A nanobody against a carboxymuconolactone decarboxylase-like protein

The target was a bacterial carboxymuconolactone decarboxylase-like domain-containing protein: MQPGAPAGDTPPPQPPWLSVIEHRDPQFADSYLAMRERILKDGAIPAKYKLLIGMVTDAIAAHPDGVRTLADNARAAGATEPEVTEAVEVGYLYGGTAALVMGANAFGG

The starting nanobody, numbered sequentially along its chain, was: QVQLQESGGGLVQAGGSLRLSCAASGNTFSFSFNGWYRQAPGKEREFVAAITSEGPTNYADSVKGRFTISRDNAKNTVYLQMNSLKPEDTAVYYCASLVTDYWGQGTQVTVSS

Predicted complex (target, then binder):
């Protein structure tokens, strides 16, 4: 879910894909959420930069919605526009032009 | 199963104060990184404030100096203290977990006159 979703829509209480998984195996979903929290919270790397790492990973994996969401969450965590830009450029260096095209979604909208 | 629940909204006169609360259930790590967003009628949802697990905070320019986000780890609760409220702050306020993309149901804040 991206921060800043269209006006008038109440955000779902959790991502729809996670609701699907949770219905099938709620214990697995709980474990996934605990691990996600552990990985993405502030640690040796501040959360804002872990979110940018995720954004770059999604750019390389061709997941444009994830690029936008993770970039916006990184900004909420304090990432600056130059930091987001440099992360997109790192994605280009390692993922090529395809990753750069996907990385542009960090600024779209 | 994690749920976020906002409380503390209501009607207040311009210049007044409110404190919003966001409590999480069913997840011991749900408070690592929380943010507040708001949505006024006919407008896009906008960022208000966020707090990370180590304590750093971030604010939208429109609320800096008036709003304070904080966390009480003993109560597993994130707060938004809203001072010097203006009619422009009228909106539904949502709490969100920025690392898991969980959202609360929203609480209405209305600032009159």
């Amino acid at each position: 879910m991206q921060p800043g979703a269209p006006a008038g829509d109440t955000p779902p209480p959790q991502p729809p894909w996670l609701s699907v998984i949770e219905h099938r195996d709620p214990q697995f979903a709980d474990s996934y959420l605990a691990m996600r929290e552990r990985i993405l919270k502030d640690g040796a790397i501040p959360a804002k930069y872990k979110l940018l790492i995720g954004m770059v990973t999604d750019a390389i994996a061709a997941h444009p919605d994830g690029v936008r969401t993770l970039a916006d969450n990184a900004r909420a965590a304090g990432a600056t526009e130059p930091e987001v830009t440099e992360a997109v450029e790192v994605g280009y260096l390692y993922g090529g032009t395809a990753a750069l095209v996907m990385g542009a979604n960090a600024f779209g909208g | 199963q994690v749920q976020l629940q906002e409380s503390g909204g209501g009607l207040v006169q311009a210049g007044g104060s409110l404190r919003l609360s966001c409590a999480a259930s069913g997840n011991t790590f749900s408070f690592s990184f929380n943010g507040w967003y708001r949505q006024a009628p006919g407008k896009e949802r906008e960022f208000v404030a966020a707090i990370t697990s180590e304590g750093p905070t971030n604010y939208a320019d429109s609320v800096k100096g008036r709003f304070t986000i904080s966390r009480d780890n003993a109560k597993n609760t994130v707060y938004l203290q809203m001072n010097s409220l203006k009619p422009e702050d009228t909106a539904v306020y949502y709490c969100a977990s920025l690392v898991t993309d969980y959202w609360g149901q929203g609480t209405q804040v209305t600032v009159s006159s």

All structures and effects described here come from a prediction model rather than measurement, and real binding may differ.

Step 1. S32A+N58S gave a far poorer predicted binder than the starting design, our first reference. In the reference, CDR1 Ser32 hydrogen-bonded to the target's Glu37, and CDR2 Asn58 to the backbone of target Arg75 and Ala76. Alanine has no hydroxyl, and serine is shorter than asparagine, so either swap could have cost a bond. The variant could not be placed reliably on the target, and we kept the reference.

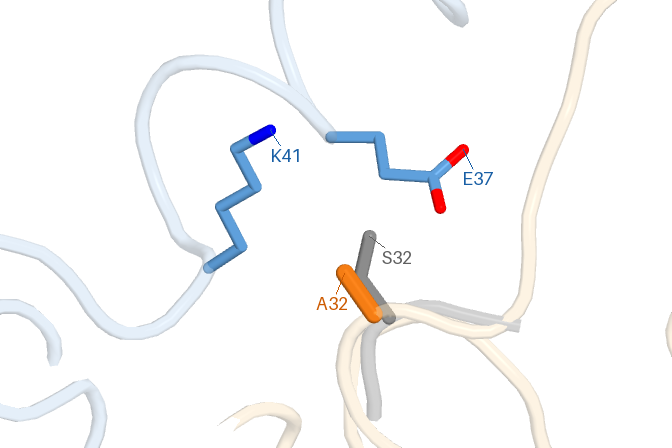
S32A beside target Glu37 and Lys41, with the old side chain in gray, the new one in orange and target residues in blue. In every panel, a dashed line is a polar contact in that particular model; a bond that most other predictions lack is treated as absent in the text.

Step 2. With L98P+Y102F, both in CDR3, the modelled interaction got weaker. Leu98 had rested against target Asn73 and bonded to it through the backbone, a geometry that proline might distort. Tyr102 had hydrogen-bonded to target Gln14 and touched Leu18 and Leu33; phenylalanine kept the ring without the hydroxyl. No trustworthy complex emerged to separate the two effects.

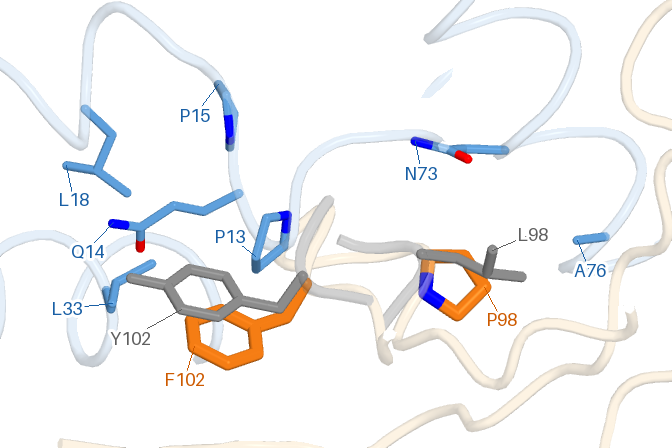
L98P+Y102F with target Pro13, Gln14, Pro15, Leu18, Leu33, Asn73 and Ala76.

Step 3. N58D+Y102G made the modelled interaction much weaker. Asparagine's amide can donate hydrogen bonds to backbone carbonyls, such as those of target Arg75 and Ala76, whereas aspartate ordinarily cannot. Glycine, meanwhile, removed the whole side chain at binder position 102. Either loss might have mattered, but the variant's position was uncertain.

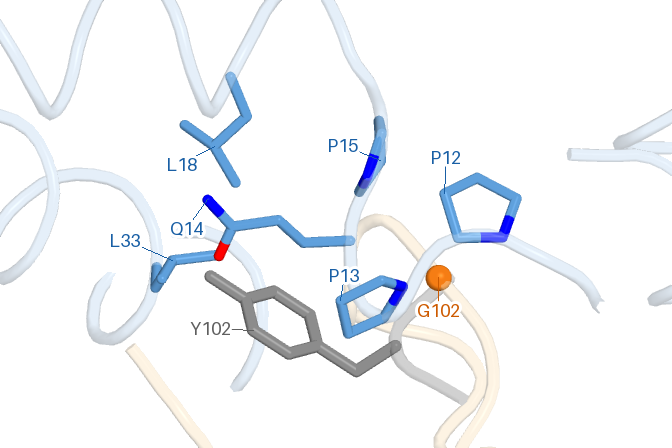
Y102G, laid onto the earlier design's pose, near target Pro12, Pro13, Gln14, Pro15, Leu18 and Leu33.

Step 4. F29L+L98V was a poorer predicted binder. CDR1 Phe29 had lain against target Glu37, and Leu98 against target Asn73. Both swaps stayed hydrophobic but shrank the side chain, so reach or shape may have counted, although there was no dependable pose in which to check.

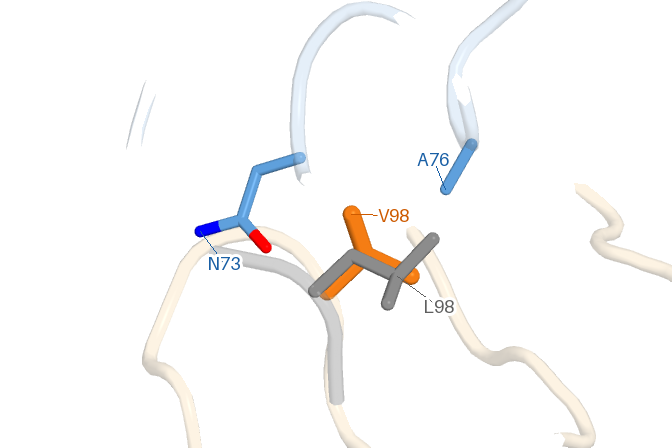
L98V next to target Asn73 and Ala76.

Step 5. S30D+E54R weakened the modelled interaction and left the docking unresolved. CDR1 Ser30 had only grazed target Glu37, and aspartate there risked repelling it. CDR2 Glu54 had touched target Asp42 and bonded to it through the backbone. Arginine might seem a natural partner for that acid, but any benefit was not enough to carry the pair.

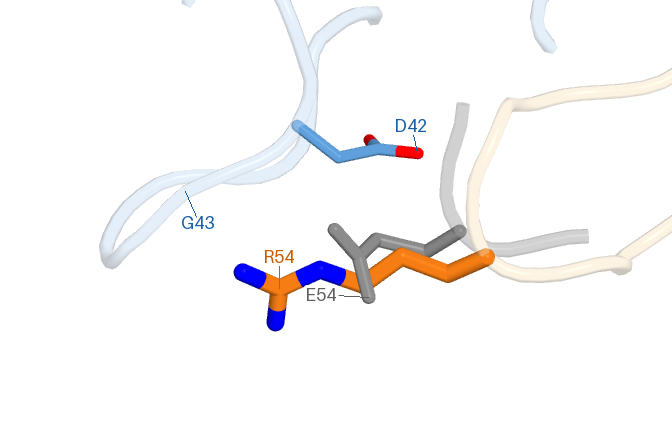
E54R beside target Asp42 and Gly43.

Step 6. S30Y+T100I produced a better predicted binder, which became the reference. CDR3 Thr100 had contacted the target's Leu33; isoleucine kept that contact and also reached Glu37. Trading a hydroxyl for more hydrocarbon plausibly suited this helix face, where a leucine sits beside the nonpolar stem of a glutamate. Tyr30 merely brushed target Leu33. Nearby, binder Phe29 picked up target Leu33 and Val99 picked up Glu37. Binder Gln1 lost target Glu22, Phe33 lost Leu51, and Ser53 lost its backbone bond to Asp42. The contacts pointed toward Ile100, but neither swap was tested alone.

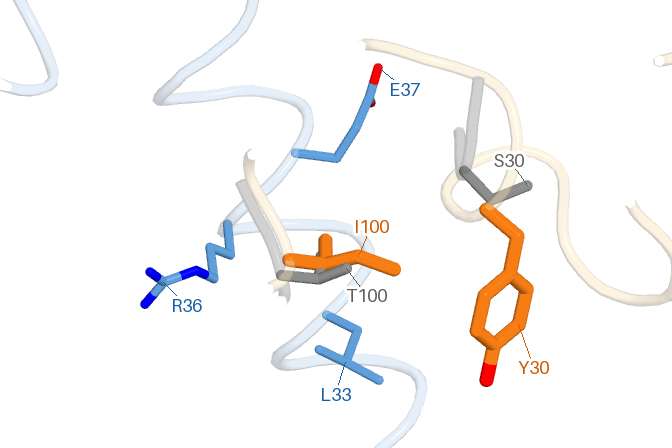
S30Y+T100I with target Leu33, Arg36 and Glu37.

Step 7. N58D+Y102D was a much poorer predicted binder than the new reference. Binder Asn58 had still been bonding to the backbone of target Arg75 and Ala76, while Tyr102 had been lying along target Pro13 and Gln14. Aspartates offered neither the amide donor nor the broad ring, and the model found no convincing arrangement.

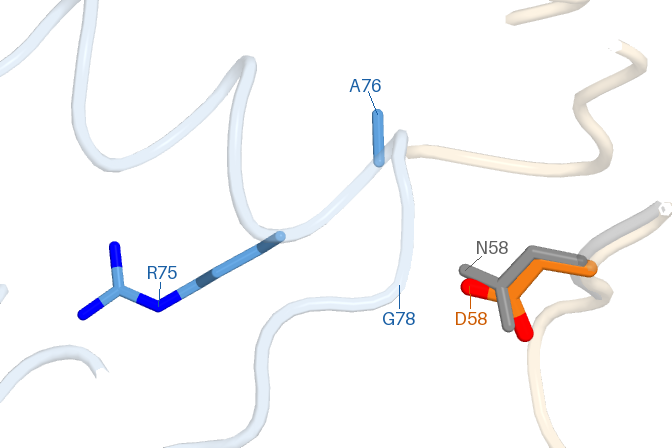
N58D, laid onto the earlier design's pose, near target Arg75, Ala76 and Gly78.

Step 8. For F29V+Y102D, the modelled interaction got far weaker, with no reliable placement. In this reference, binder Phe29 spread across target Asp30, Leu33, Ala34 and Glu37, a stretch of helix that valine was probably too small to cover. The aspartate at 102 was shared with step 7, so a charge beside the target's proline-rich loop was also a suspect.

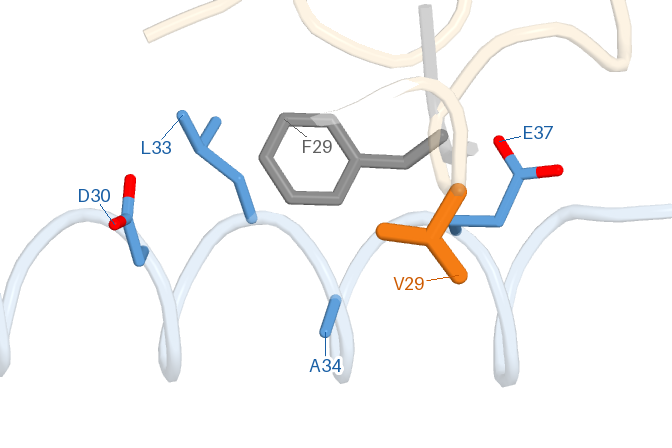
F29V against target Asp30, Leu33, Ala34 and Glu37.

Step 9. N58M+D101V also weakened the modelled interaction greatly. Methionine could not reproduce the binder's Asn58 side-chain bonds to the target backbone. CDR3 Asp101 had sat against target Pro15, seemingly a reasonable neighbour for valine, but the complex was too uncertain to show a fit. Serine, aspartate and methionine at 58 had each accompanied a large drop, always alongside another swap.

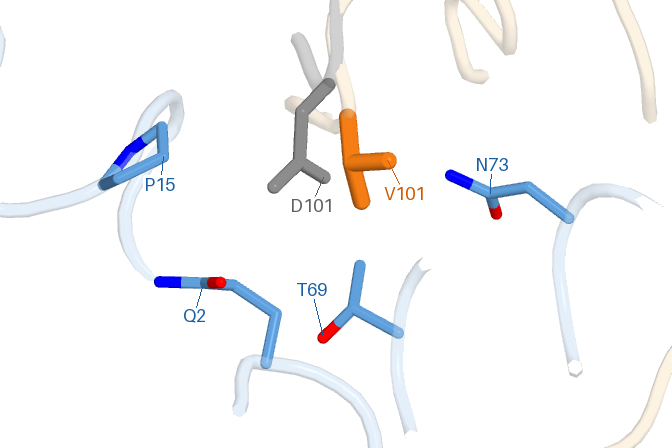
D101V, laid onto the earlier design's pose, near target Gln2, Pro15, Thr69 and Asn73.

Step 10. L98D+I100D yielded a far poorer predicted binder that lacked a well-defined pose. Leu98 had supplied a backbone bond to target Asn73, and Ile100 had covered target Leu33 and Glu37. Charged groups are costly to shield from water, and the aspartate at 100 would probably also have faced the like charge of Glu37.

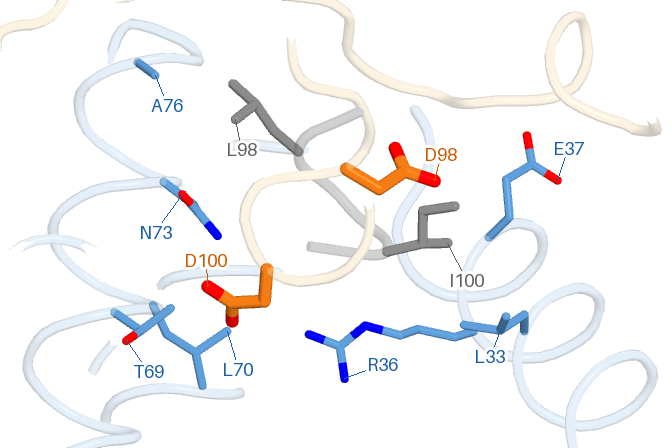
L98D+I100D, laid onto the earlier design's pose, with target Leu33, Arg36, Glu37, Thr69, Leu70, Asn73 and Ala76.

Step 11. After Y30I+D101A, the modelled interaction was weaker and the docking doubtful. Binder Tyr30 had only skimmed target Leu33, and Asp101 had touched target Pro15. These modest contacts did not explain the drop.

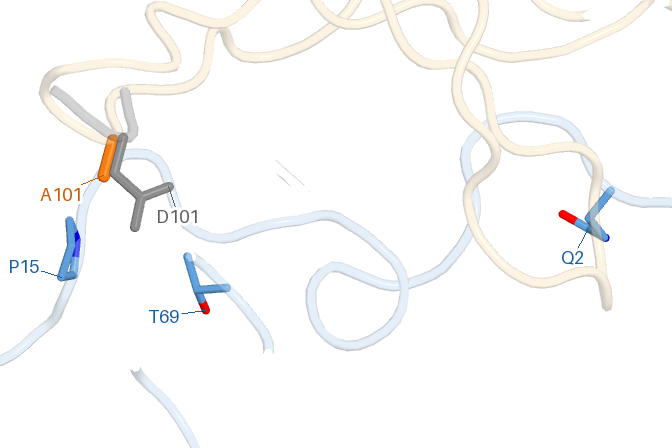
D101A near target Gln2, Pro15 and Thr69.

Step 12. A50S+Y102R came out as a poorer predicted binder. CDR2 Ala50 had made slight contact with target Ala76, whose methyl group offered nothing to a serine hydroxyl. Arginine replaced the ring beside target Pro13 and Gln14 with a long, charged chain. With no settled pose, the cause remained open, and the step 6 design stayed the reference.

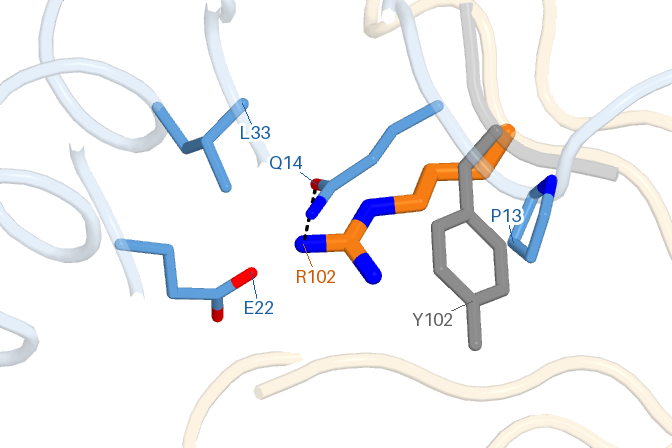
Y102R with target Pro13, Gln14, Glu22 and Leu33.

Step 13. S32A+F33L, both in CDR1, made the modelled interaction much stronger, and we carried both forward. The binder's Phe33 had contacted only target Ala77, whereas leucine nestled against Asn73, Ala76 and Ala77, perhaps fitting that helix better than a rigid ring. Ala32 gave up serine's side-chain bond to target Glu37, but bonded to it through the backbone and touched Lys41. The loop's contacts shifted too: Phe31 gained a backbone bond to Glu37, and Tyr30 settled onto target Leu33 and Glu37 as Phe29 let go of that helix. S32A had also appeared in step 1, so that drop more likely reflected N58S, though the surrounding sequence differed.

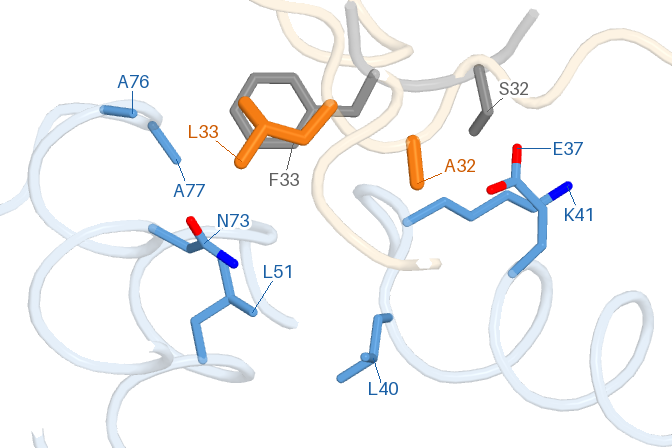
S32A+F33L with target Glu37, Leu40, Lys41, Leu51, Asn73, Ala76 and Ala77.

Step 14. I100T+Y102S left the modelled interaction about the same, and the reference stood. Threonine touched target Leu33 just as isoleucine had. Ser102 lost tyrosine's bond to target Gln14 and its contact with Leu18, and only grazed Pro13. Binder Gln1 gained a backbone bond to target Glu22 and Tyr30 reached Ala34, while binder Leu33 lost target Ala76. Neither Ile100 nor Tyr102 appeared indispensable here, which cautioned against blaming earlier drops simply on the loss of the tyrosine.

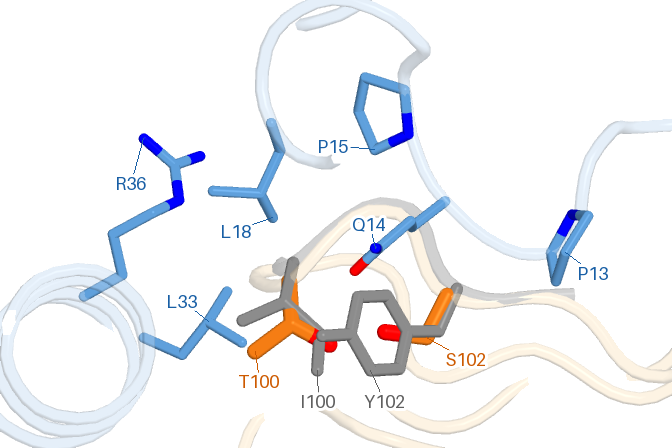
I100T+Y102S with target Pro13, Gln14, Pro15, Leu18, Leu33 and Arg36.

Step 15. S53T+G55N, in CDR2, was a poorer predicted binder. Ser53 had bonded to both the side chain and the backbone of target Asp42, but threonine retained only the bond made by its own backbone. Asn55 formed new bonds to Asp42, which glycine had scarcely touched, and binder Asn58 gained one to the backbone of target Ala76. These additions did not compensate, perhaps because the loop needed serine's exact geometry or glycine's flexibility.

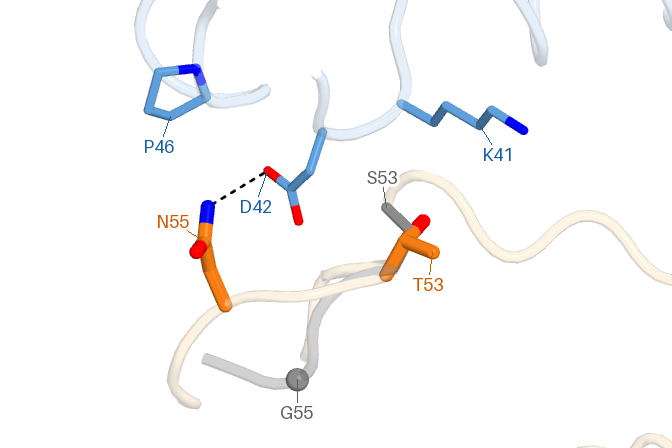
S53T+G55N beside target Lys41, Asp42 and Pro46.

Step 16. With V99I+D101G in CDR3, the modelled interaction got stronger, and this design became the reference. Val99 had touched target Leu40 and made a backbone bond to Arg36. Isoleucine preserved both and extended its contacts to Arg36, Glu37 and Leu51, suggesting that the extra carbon filled a largely nonpolar recess. Gly101 only brushed target Pro13, Gln14 and Pro15, where aspartate had leaned on Pro15. Binder Ile100 regained target Glu37, while Ser53 lost its backbone bond to Asp42. Better filling at 99 was the most visible explanation, but glycine's flexibility could also have contributed.

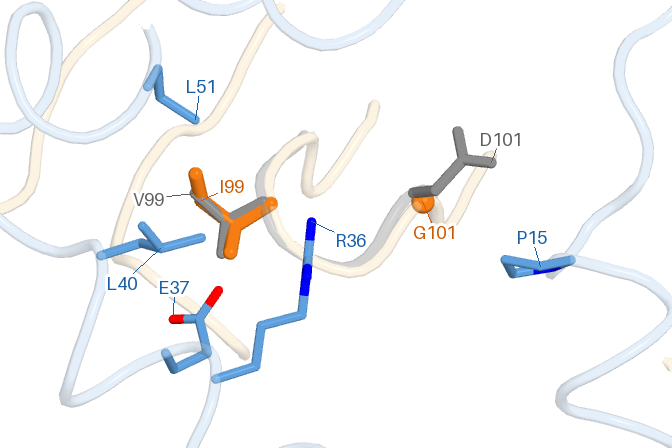
V99I+D101G with target Pro15, Arg36, Glu37, Leu40 and Leu51.

Step 17. Y30R+F31L weakened the modelled interaction and was not kept. Binder Tyr30 had covered target Leu33 and Glu37; arginine touched only Glu37, with no hydrogen bond despite the opposite charge. Leu31 kept the backbone bond to Glu37 that Phe31 had made, and binder Tyr102 gained contact with target Leu33. Losing the ring at 30 may have hurt, although the swap at 31 could not be excluded.

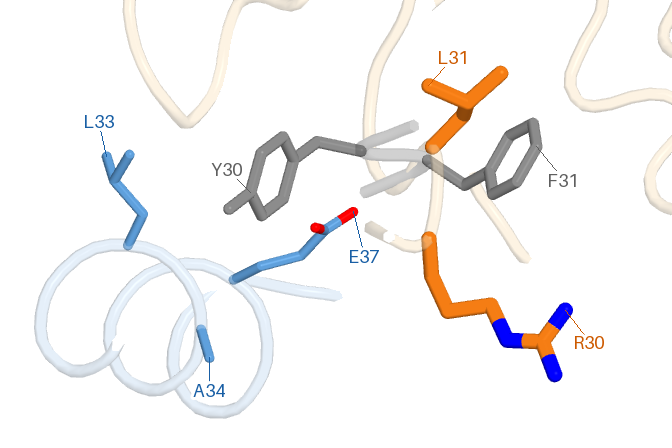
Y30R+F31L with target Leu33, Ala34 and Glu37.

The best design was therefore that of step 16, carrying S30Y+S32A+F33L+V99I+T100I+D101G. It was a far better predicted binder than the start, with a confidently modelled interface, and its sequence was: QVQLQESGGGLVQAGGSLRLSCAASGNTFYFALNGWYRQAPGKEREFVAAITSEGPTNYADSVKGRFTISRDNAKNTVYLQMNSLKPEDTAVYYCASLIIGYWGQGTQVTVSS

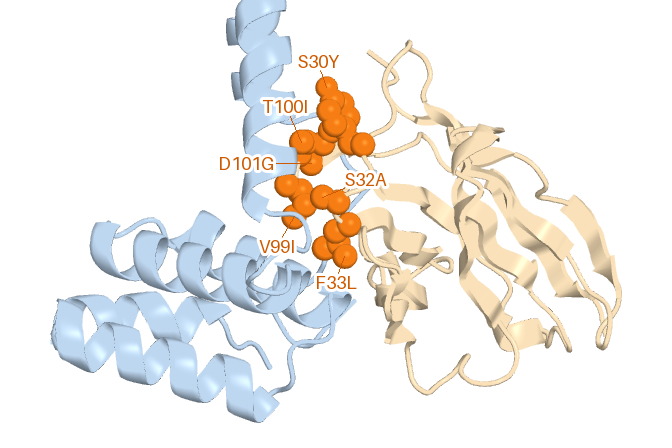
The whole final complex, with the target in pale blue, the binder in pale orange and side chains that differ from the start as orange spheres.

So what did this target want? The predictions favored well-fitted hydrophobic side chains on its helices: binder Ile99 against target Arg36, Glu37, Leu40 and Leu51, and binder Leu33 against target Asn73, Ala76 and Ala77. Binder Tyr30 and Ile100 covered target Leu33 and Glu37, although threonine at 100 was tolerated. Small residues, Ala32 and Gly101, accompanied the gains.

Around these, the predictions favored keeping the polar anchors. Binder Thr52, Ser53 and Glu54 held target Asp42, and Asn58 bonded to the backbone of target Arg75. The binder's backbone at 31 and 32 met Glu37, at 98 met Asn73, and at 99 met Arg36. Framework Arg45, Tyr94 and Trp103, never varied, lay against the target's proline-rich loop around Pro11.

The predictions disfavored replacing binder Asn58 or Leu98, enlarging residues 53 and 55 together, and introducing charges at 30, 100 or 102, and arginines near target Glu37 or Asp42 brought no net gain. Because every swap came with a partner, these preferences were firmer for the pairs than for any single residue.